# Antibody Fv variants against Cas2

The target is the CRISPR-associated protein Cas2 from Bacillales.

Target sequence: MASEVYVFSYVCAFKEDWTNRCIDERMSKLYDIRKIYHALYMIKTTKDVELLEKYLVECFDNKDAYFLVDITDKPNRYKNIDSTDITIWLDDI

Starting Fv, numbered sequentially along each chain, with its residues marked VH or VL to distinguish them from the target's: VH: QVQLVQSGAEVKKPGSSVKVSCKASGGTISDAFVSWVRQAPGQGLEWMGWIFPAFDPTNYAQKFQGRVIITADESSNTAYMELNSLKSEDTAVYYCAKRKTGGRRGRRYEPPKYVEIWGQGTMVTVSS VL: DIVLTQTPLSLPVSLGDQASISCRSSQSLLYSNGNTYLHWYLQKPGQSPKLLIYKVSNRASGVPDRFSGSGSGTDFTLKISRVEAEDLGVYFCSQEGYKYPFTFGAGTKLELK

The predicted pose of the binder on its target:
């Protein structure tokens, strides 16, 4: 099955070391991810976005916010962020 | 209604291995963490580890690291726990458990009240 | 490992009594995200554990409102306002968090006098 690429970003209502560690730990268990910046990830997966959301959501409290967006076939633009292979990774789907 | 049905009781010799299955019906195994918890006779509960079957990550209690393997097969809707190098102290009832969490209302996630479903348990007896 | 200490270990009651069970954690369970992942279970004889209360004070689906949970930090309490026969069994508190393993209290047996 073809992979899809998601952007996942979140904001905590306060500075929340626990939520950041929880998300980092859960991301570290995924096969094919890129951490772009604090609280900003790209995730490549063949799984449904609902399953990905369920995997991540328990790290958050009711005041935290996130976006999870499929960018596979959508216009996207970026300026180089500190990853020398991000363009290659995005194109390998 | 989601149910978890586990494989039958087993009698094992020290040094052998056991693999317990946990099959979901009335819903998917794939959409939440599945935990394995054991209870020795007359004793409390001991968490062994868990898996998120859709993505396969596992975490184990350090006590079982190196002896336990937790896996899942989405196509058969079944999770498995394998415990190797069995000792008499491993005699226990082994449970799988899963929560129903989260619901969608359009594009917004709306967490429901928790419902937690446990399998019926599998007695594993290790005797020399 | 986080140790959960329950008191009492045995709680004899008459039907209709109020019951109160304590769970004390060896470390604070208040995490920096504002959550506390302290749960309560009931295990009846010959049955699997059943979730009653999650995150200190939230009743699981289908749990009667005579069950309530409270507490913060290291000290937590489960109360049953009027004990019914179906409430008899062993009550466990549990904790989960970022660090493994998740742990359970030793249990409190709620039994008839």
């Amino acid at each position: 099955m073809a992979s899809e690429v998601y952007v996942f970003s979140y904001v905590c209502a306060f500075k929340e070391d626990w939520t950041n560690r929880c998300i980092d730990e859960r991301m570290s268990k995924l096969y094919d991810i890129r951490k772009i910046y604090h609280a900003l990830y790209m995730i490549k997966t063949t799984k449904d976005v609902e399953l990905l959301e369920k995997y991540l959501v328990e790290c958050f409290d009711n005041k935290d916010a996130y976006f999870l967006v499929d960018i596979t076939d959508k216009p996207n633009r970026y300026k180089n962020i500190d990853s020398t292979d991000i363009t290659i990774w995005l194109d390998d789907i | 209604q989601v149910q978890l049905v586990q494989s039958g009781a087993e009698v094992k010799k020290p040094g052998s291995s056991v693999k317990v299955s946990c099959k979901a019906s009335g819903g998917t195994i794939s959409d939440a963490f599945v935990s394995w918890v054991r209870q020795a006779p007359g004793q409390g509960l001991e968490w062994m580890g868990w898996i998120f079957p859709a993505f396969d990550p596992t975490n184990y209690a350090q006590k079982f690291q190196g002896r336990v393997i937790i896996t899942a097969d989405e196509s058969s809707n079944t999770a498995y726990m394998e415990l190797n190098s069995l000792k008499s102290e491993d005699t226990a009832v082994y449970y799988c458990a899963k929560r129903k969490t989260g619901g969608r209302r359009g594009r917004r996630y709306e967490p429901p009240k928790y419902v937690e479903i446990w399998g019926q348990g599998t007695m594993v007896t290790v005797s020399s | 490992d986080i140790v959960l200490t329950q008191t009492p270990l045995s709680l004899p009651v008459s039907l209709g009594d109020q019951a109160s069970i304590s769970c004390r954690s060896s470390q604070s369970l208040l995490y920096s995200n504002g959550n506390t992942y302290l749960h309560w279970y009931l295990q009846k004889p010959g049955q699997s554990p059943k979730l009653l209360i999650y995150k200190v004070s939230n009743r699981a689906s289908g749990v009667p409102d005579r069950f309530s949970g409270s507490g913060s930090g290291t000290d937590f309490t489960l109360k049953i306002s009027r004990v019914e026969a179906e409430d008899l069994g062993v009550y466990f508190c549990s904790q989960e968090g970022y660090k493994y393993p998740f742990t359970f209290g030793a249990g409190t047996k709620l039994e008839l006098k």

All structures and binding outcomes here are computed predictions, with no affinity measurements behind them.

## VH D31Y + VH T58Y + VL S32R

This mutant is a large predicted loss. In the starting Fv, VH D31 forms a salt bridge with target K54, the VH T58 backbone hydrogen-bonds to K29, and VL S32 bonds to the W18 backbone. The mutant cannot be placed reliably. Removing the charge opposite K54 may contribute, but the three effects cannot be separated.

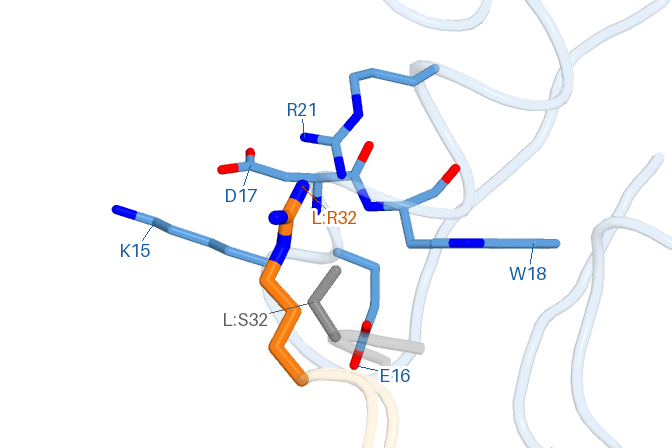
VL S32R overlaid on the earlier pose, with the old side chain gray, the new one orange and target residues, including D17 and W18, blue. These views use one predicted model apiece and draw its polar contacts as dashes; the description keeps to bonds found in a majority of the models.

## VH F33Y + VH N59H + VL S32Q

Predicted binding is stronger, and this mutant becomes the parent sequence. In CDR-H1, VH Y33 keeps the phenylalanine's packing against target R26 and Y55, reaches E58, and adds hydrogen bonds to R26 and the Y55 backbone. VH H59 bonds to both E25 and K29, where asparagine reaches only E25. VL Q32 gives up the W18 backbone bond, so the added VH bonds are the likelier source of the gain.

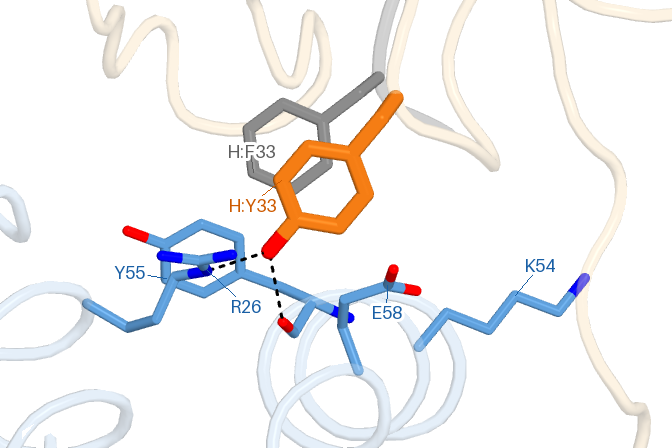
VH F33Y beside target R26, Y55 and E58.

## VH F55M + VH T58L

By the model, this pair is much less likely to bind. VH F55 in CDR-H2 nestles among target L30, K47, L51, L52 and Y55, a largely hydrophobic patch that flexible methionine may fill less well than a ring. VH T58 bonds through its backbone, so leucine's effect is unclear, and no dependable pose emerges.

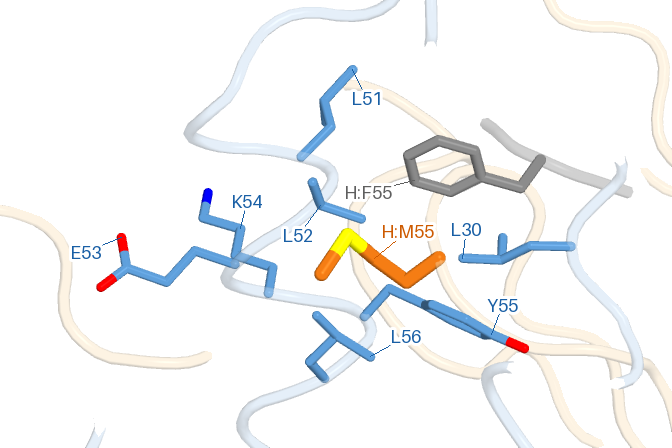
VH F55M overlaid on the earlier pose near target L30, L51, L52 and Y55.

## VH Y33F + VL Y100F

These changes are predicted to be strongly deleterious. Each removes a hydroxyl: VH Y33 hydrogen-bonds to target R26 and Y55, while VL Y100 only grazes E25 and R26. The mutant has no reliable pose, although the starting Fv docks with VH F33, so the contacts do not fully explain the drop.

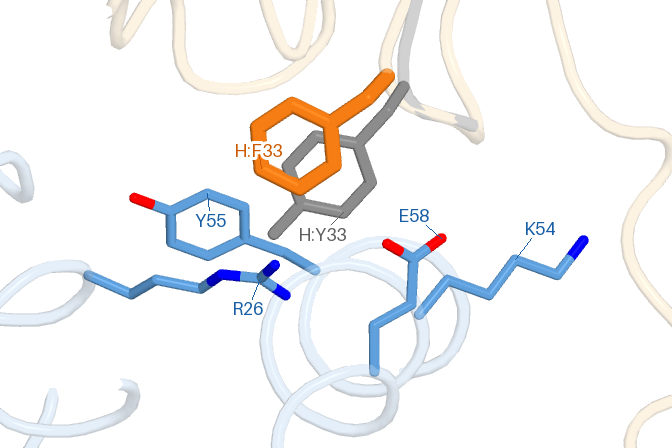
VH Y33F with target R26, Y55 and E58.

## VH Y33L + VH Y109D

The mutant is expected to be a weaker binder. VH L33 retains packing on target E58 but, lacking ring and hydroxyl, loses R26 and Y55. In CDR-H3, VH D109 abandons the tyrosine's contact with hydrophobic V57. The pose shifts, and new bonds from VH R99 and VH K113 to E58 and F60 apparently fail to compensate.

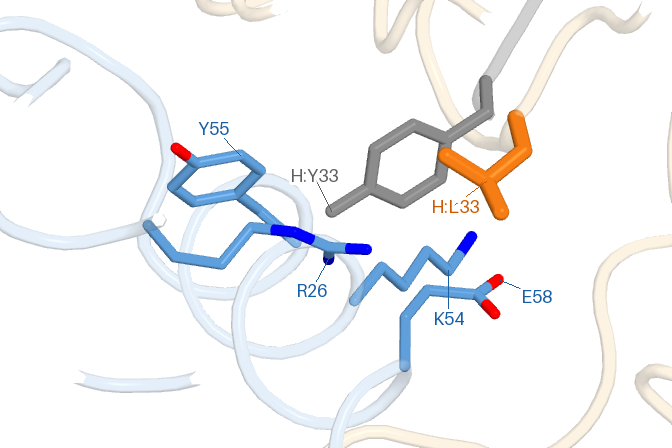
VH Y33L near target R26, Y55 and E58.

## VH S30I + VH A54V + VL Y98W

Predicted binding is much weaker. In the parent sequence, VH S30 brushes target L51, VH A54 rests against L51 with its backbone bonded to K47, and VL Y98 lies against W18. All three replacements add bulk, so crowding is plausible, but the mutant's placement is too uncertain to show it.

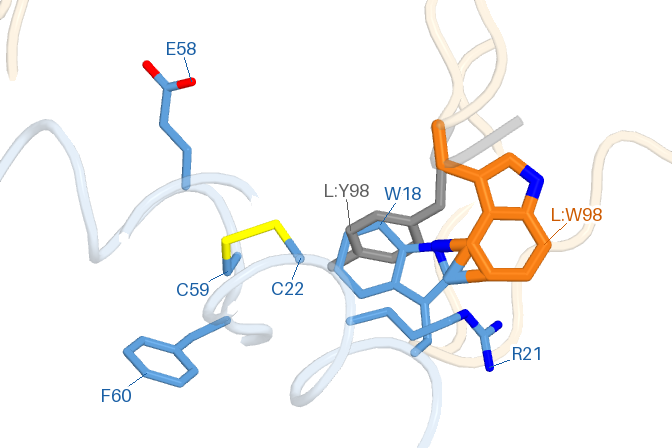
VL Y98W among target W18, R21, C59 and F60.

## VH P57V + VH Y109F + VH P111V

The result is a predicted gain, and all three changes enter the parent sequence. VH V57 preserves the proline's contacts with target K29 and Y55. VH F109 keeps V57 and adds Y66 on the target, while VH V111 packs against E58, F60 and D61, where proline has no stable contact.

Elsewhere, VH R99 gains a salt bridge to E58, and VH D31 and VH T101 settle against K54. Replacing two prolines may let the loops fit more closely, though no single change can be credited.

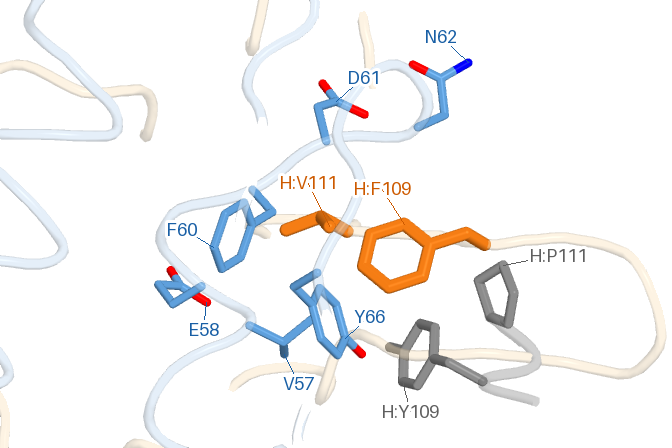
VH Y109F + VH P111V near target V57, E58, F60 and Y66, with the old binder overlaid on the new pose.

## VH V111D + VH P112D + VL Y98L

This combination is predicted to be deleterious. VH D111 loses the valine's packing and only skims target N62, VH 112 stays out of steady contact, and VL L98 still meets W18. Two added carboxylates probably suit the neighbourhood of acidic E58 and D61 poorly.

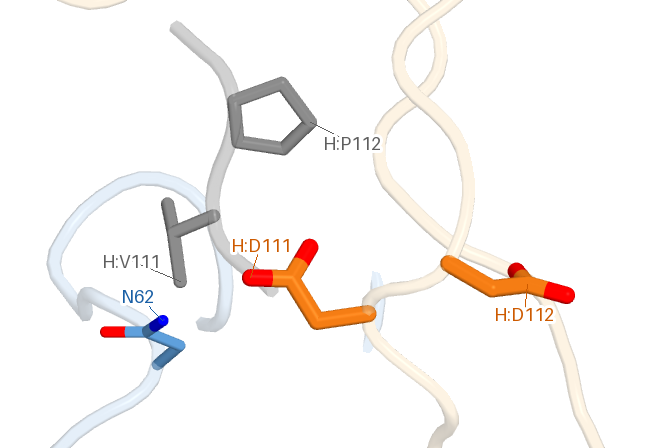
VH V111D + VH P112D with target N62, the old binder overlaid on the new pose.

## VH F55V + VL Y100R

A large predicted loss follows. Valine is probably too short to span the target leucines that VH F55 covers, and arginine at VL 100 puts positive charge at a position bordering target R26. Without a trustworthy pose, either explanation remains open.

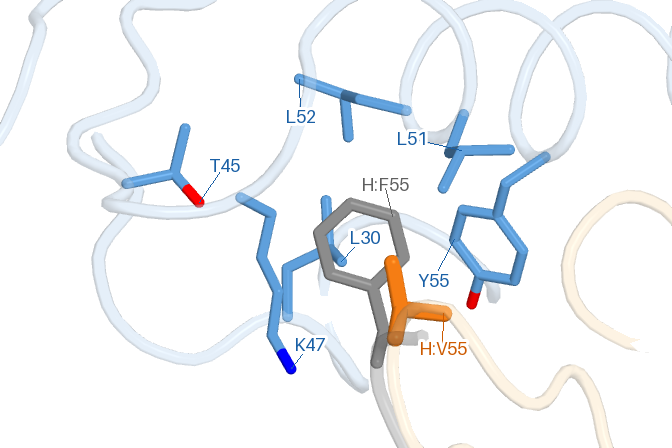
VH F55V facing target L30, L51, L52 and Y55.

## VH R99H + VL N33Q

The mutant is expected to be a much weaker binder. Shorter and mostly uncharged, VH H99 loses the salt bridge to target E58. VH Y33 also loses its packing on R26 and Y55, as does VH W50 on R26. VL Q33 keeps F14 and adds D61, which points to the VH change as the likelier cause.

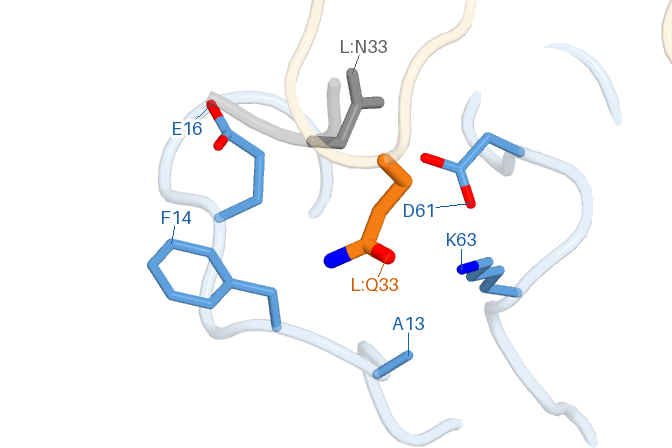
VL N33Q beside target F14 and D61.

## VH W50E + VH F109M

The model rates this mutant far less likely to bind. Two aromatic rings are removed: VH W50 lies against target R26, and VH F109 against V57 and Y66. Glutamate could in principle pair with R26, but no convincing pose forms, suggesting that one or both rings matter.

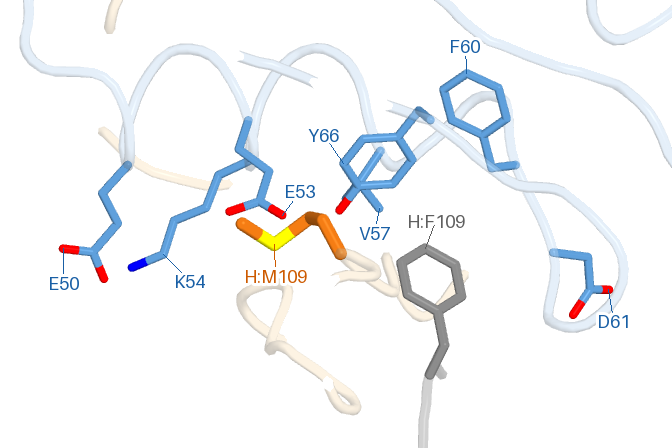
VH F109M overlaid on the earlier pose near target V57 and Y66.

## VH F109Y + VL Q32S

Predicted binding is weaker with these two reversions. VH Y109 keeps target V57 but trades Y66 for E53, perhaps to accommodate its hydroxyl. VL Q32 packs against E16 and W18 in the current parent sequence, whereas the shorter serine only grazes F14 and E16. Either loss could contribute.

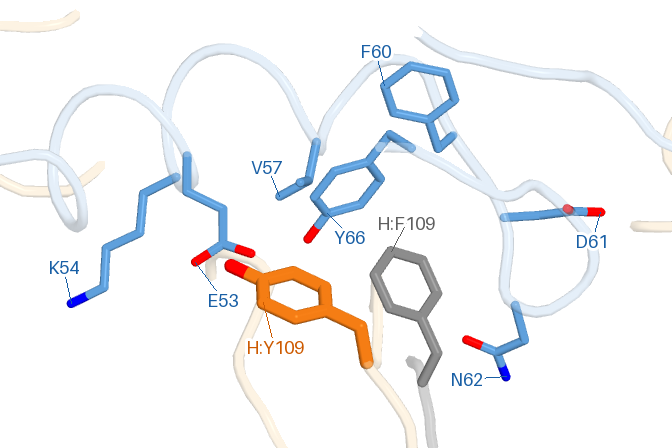
VH F109Y with target E53, V57 and Y66.

## VH A54D + VH R99Y + VL Y37R

Together these are predicted to be highly deleterious. Aspartate puts charge where VH A54 touches target L51, tyrosine cannot reproduce the VH R99 salt bridge to E58, and arginine replaces VL Y37, a hydrogen-bond partner of D61. The mutant's own contacts cannot be assigned with confidence.

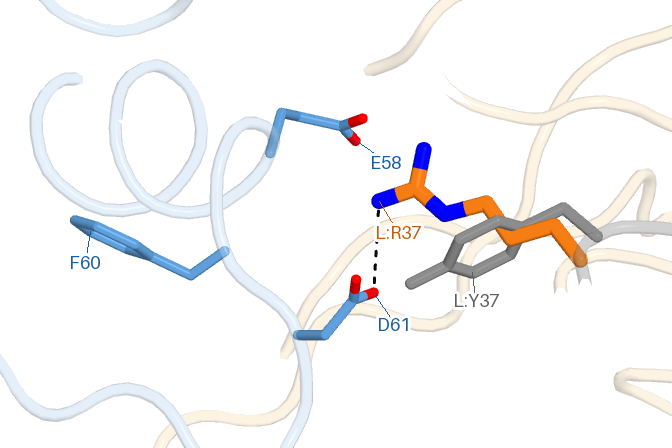
VL Y37R near target E58, F60 and D61.

## VH A54I + VH R99N + VL Y37G

This set is also a large predicted loss. Isoleucine at VH 54 may crowd target L51, asparagine at VH 99 offers E58 no charge, and glycine at VL 37 has no side chain for D61. Again, no reliable pose is available to distinguish these possibilities.

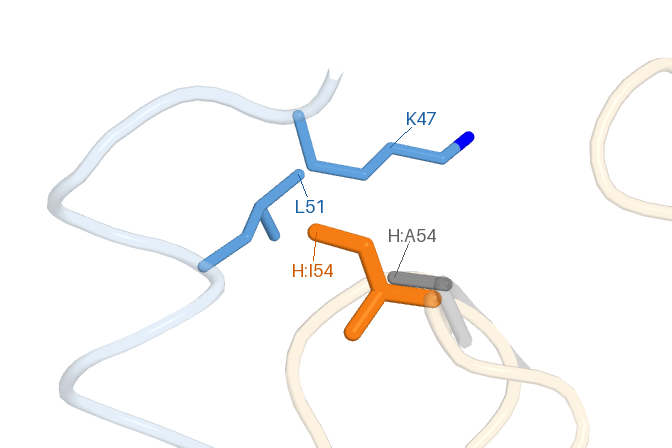
VH A54I overlaid on the earlier pose beside target K47 and L51.

## VH D31R + VH T101R + VL N33F

Binding is predicted to be far weaker. VH D31 and VH T101 both contact target K54, and the arginines replace a salt bridge and packing there with likely repulsion. VH R31 finds D48 and E50 instead, and VL F33 adds A13 to the F14 contact, but VH E74 loses its bridge to K47. The new contacts apparently cannot offset these costs.

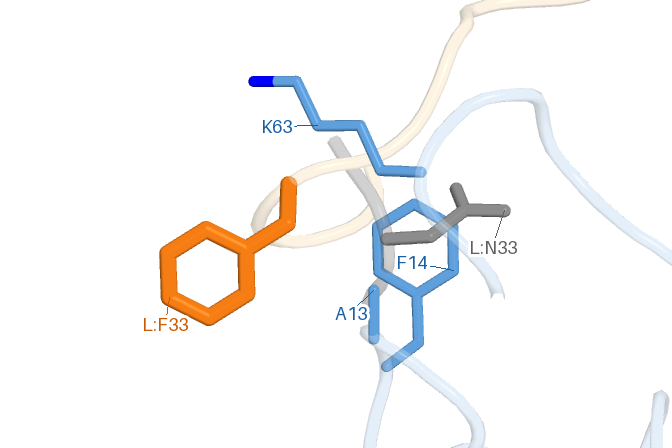
VL N33F near target A13 and F14, with the old binder overlaid on the new pose.

## VH Y33L + VH H59N

This mutant is less likely to bind, by the model. VH L33 again holds only target E58, losing R26 and Y55, and VH N59 fails to keep the histidine's hydrogen bonds to E25 and K29. VH W50 also slips off R26, suggesting a looser hold on this helix.

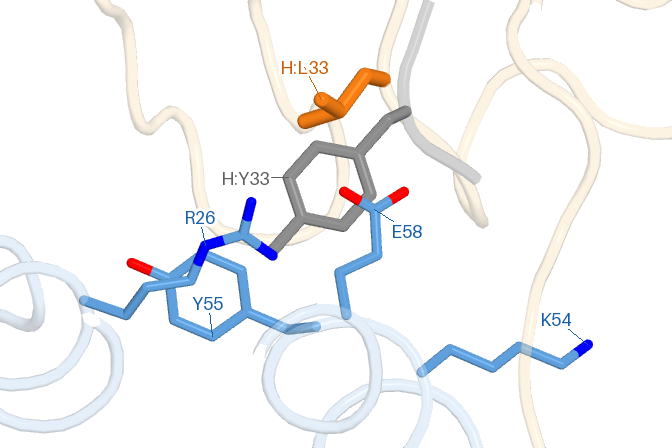
VH Y33L beside target R26, K54, Y55 and E58.

## VH V57A + VH R108G

The mutant is expected to be a stronger binder, and both changes are kept. VH A57 still meets target K29 and Y55, so a methyl group seems sufficient. VH R108 has no stable contact, and glycine only brushes E53 and Y66, but its flexibility may help VH R104 form a salt bridge to E53. VH H59 gains packing on E25, while VH A54 loses its K47 bond and VH V111 its D61 contact. These exchanges only partly explain the gain.

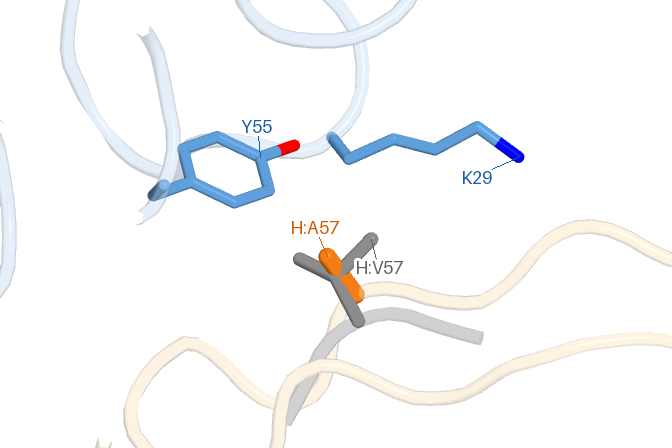
VH V57A with target K29 and Y55.

## The resulting Fv

The best design carries VH F33Y + VH P57A + VH N59H + VH R108G + VH Y109F + VH P111V + VL S32Q. Its predicted binding is much stronger than the starting Fv's, and its interface is modelled with moderate confidence.

Final sequence: VH: QVQLVQSGAEVKKPGSSVKVSCKASGGTISDAYVSWVRQAPGQGLEWMGWIFPAFDATHYAQKFQGRVIITADESSNTAYMELNSLKSEDTAVYYCAKRKTGGRRGRGFEVPKYVEIWGQGTMVTVSS VL: DIVLTQTPLSLPVSLGDQASISCRSSQSLLYQNGNTYLHWYLQKPGQSPKLLIYKVSNRASGVPDRFSGSGSGTDFTLKISRVEAEDLGVYFCSQEGYKYPFTFGAGTKLELK

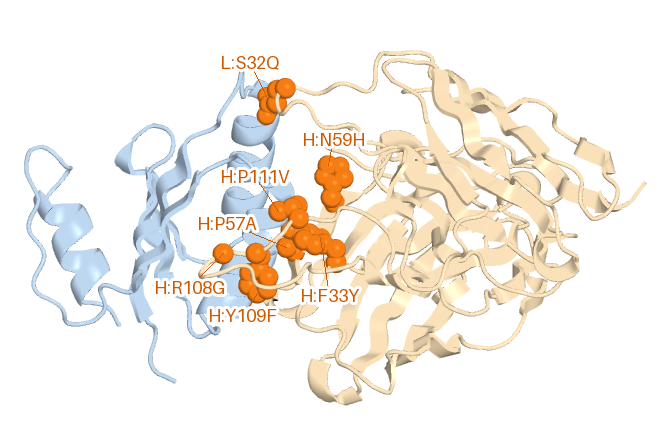
The final complex, with Cas2 pale blue, the Fv pale orange and side chains that differ from the start as orange spheres.

## What the predictions favor

The predictions favor an aromatic core against the target helices bearing R26 and Y55: phenylalanine at VH 55 for the leucine patch, tyrosine at VH 33 for packing and hydrogen bonds, and tryptophan at VH 50 against R26. Histidine at VH 59 suits target E25. In CDR-H3, nonpolar VH F109 and VH V111 cover the surface around target V57, while VL Y31 and VL Y98 hold W18.

Complementary charges surround this core, pairing VH D31 with K54, VH E74 with K47, VH R99 with E58 and VH R104 with E53. The last pair also appears in mutants predicted to be weaker, so it is not sufficient alone. Small residues fit at VH 54, 57 and 108.

The model disfavors mutants that strip the core rings, enlarge VH A54, replace VH R99, or add positive charge beside K54 or negative charge near E58 and D61. Because every mutant combines changes, each positional preference is an inference.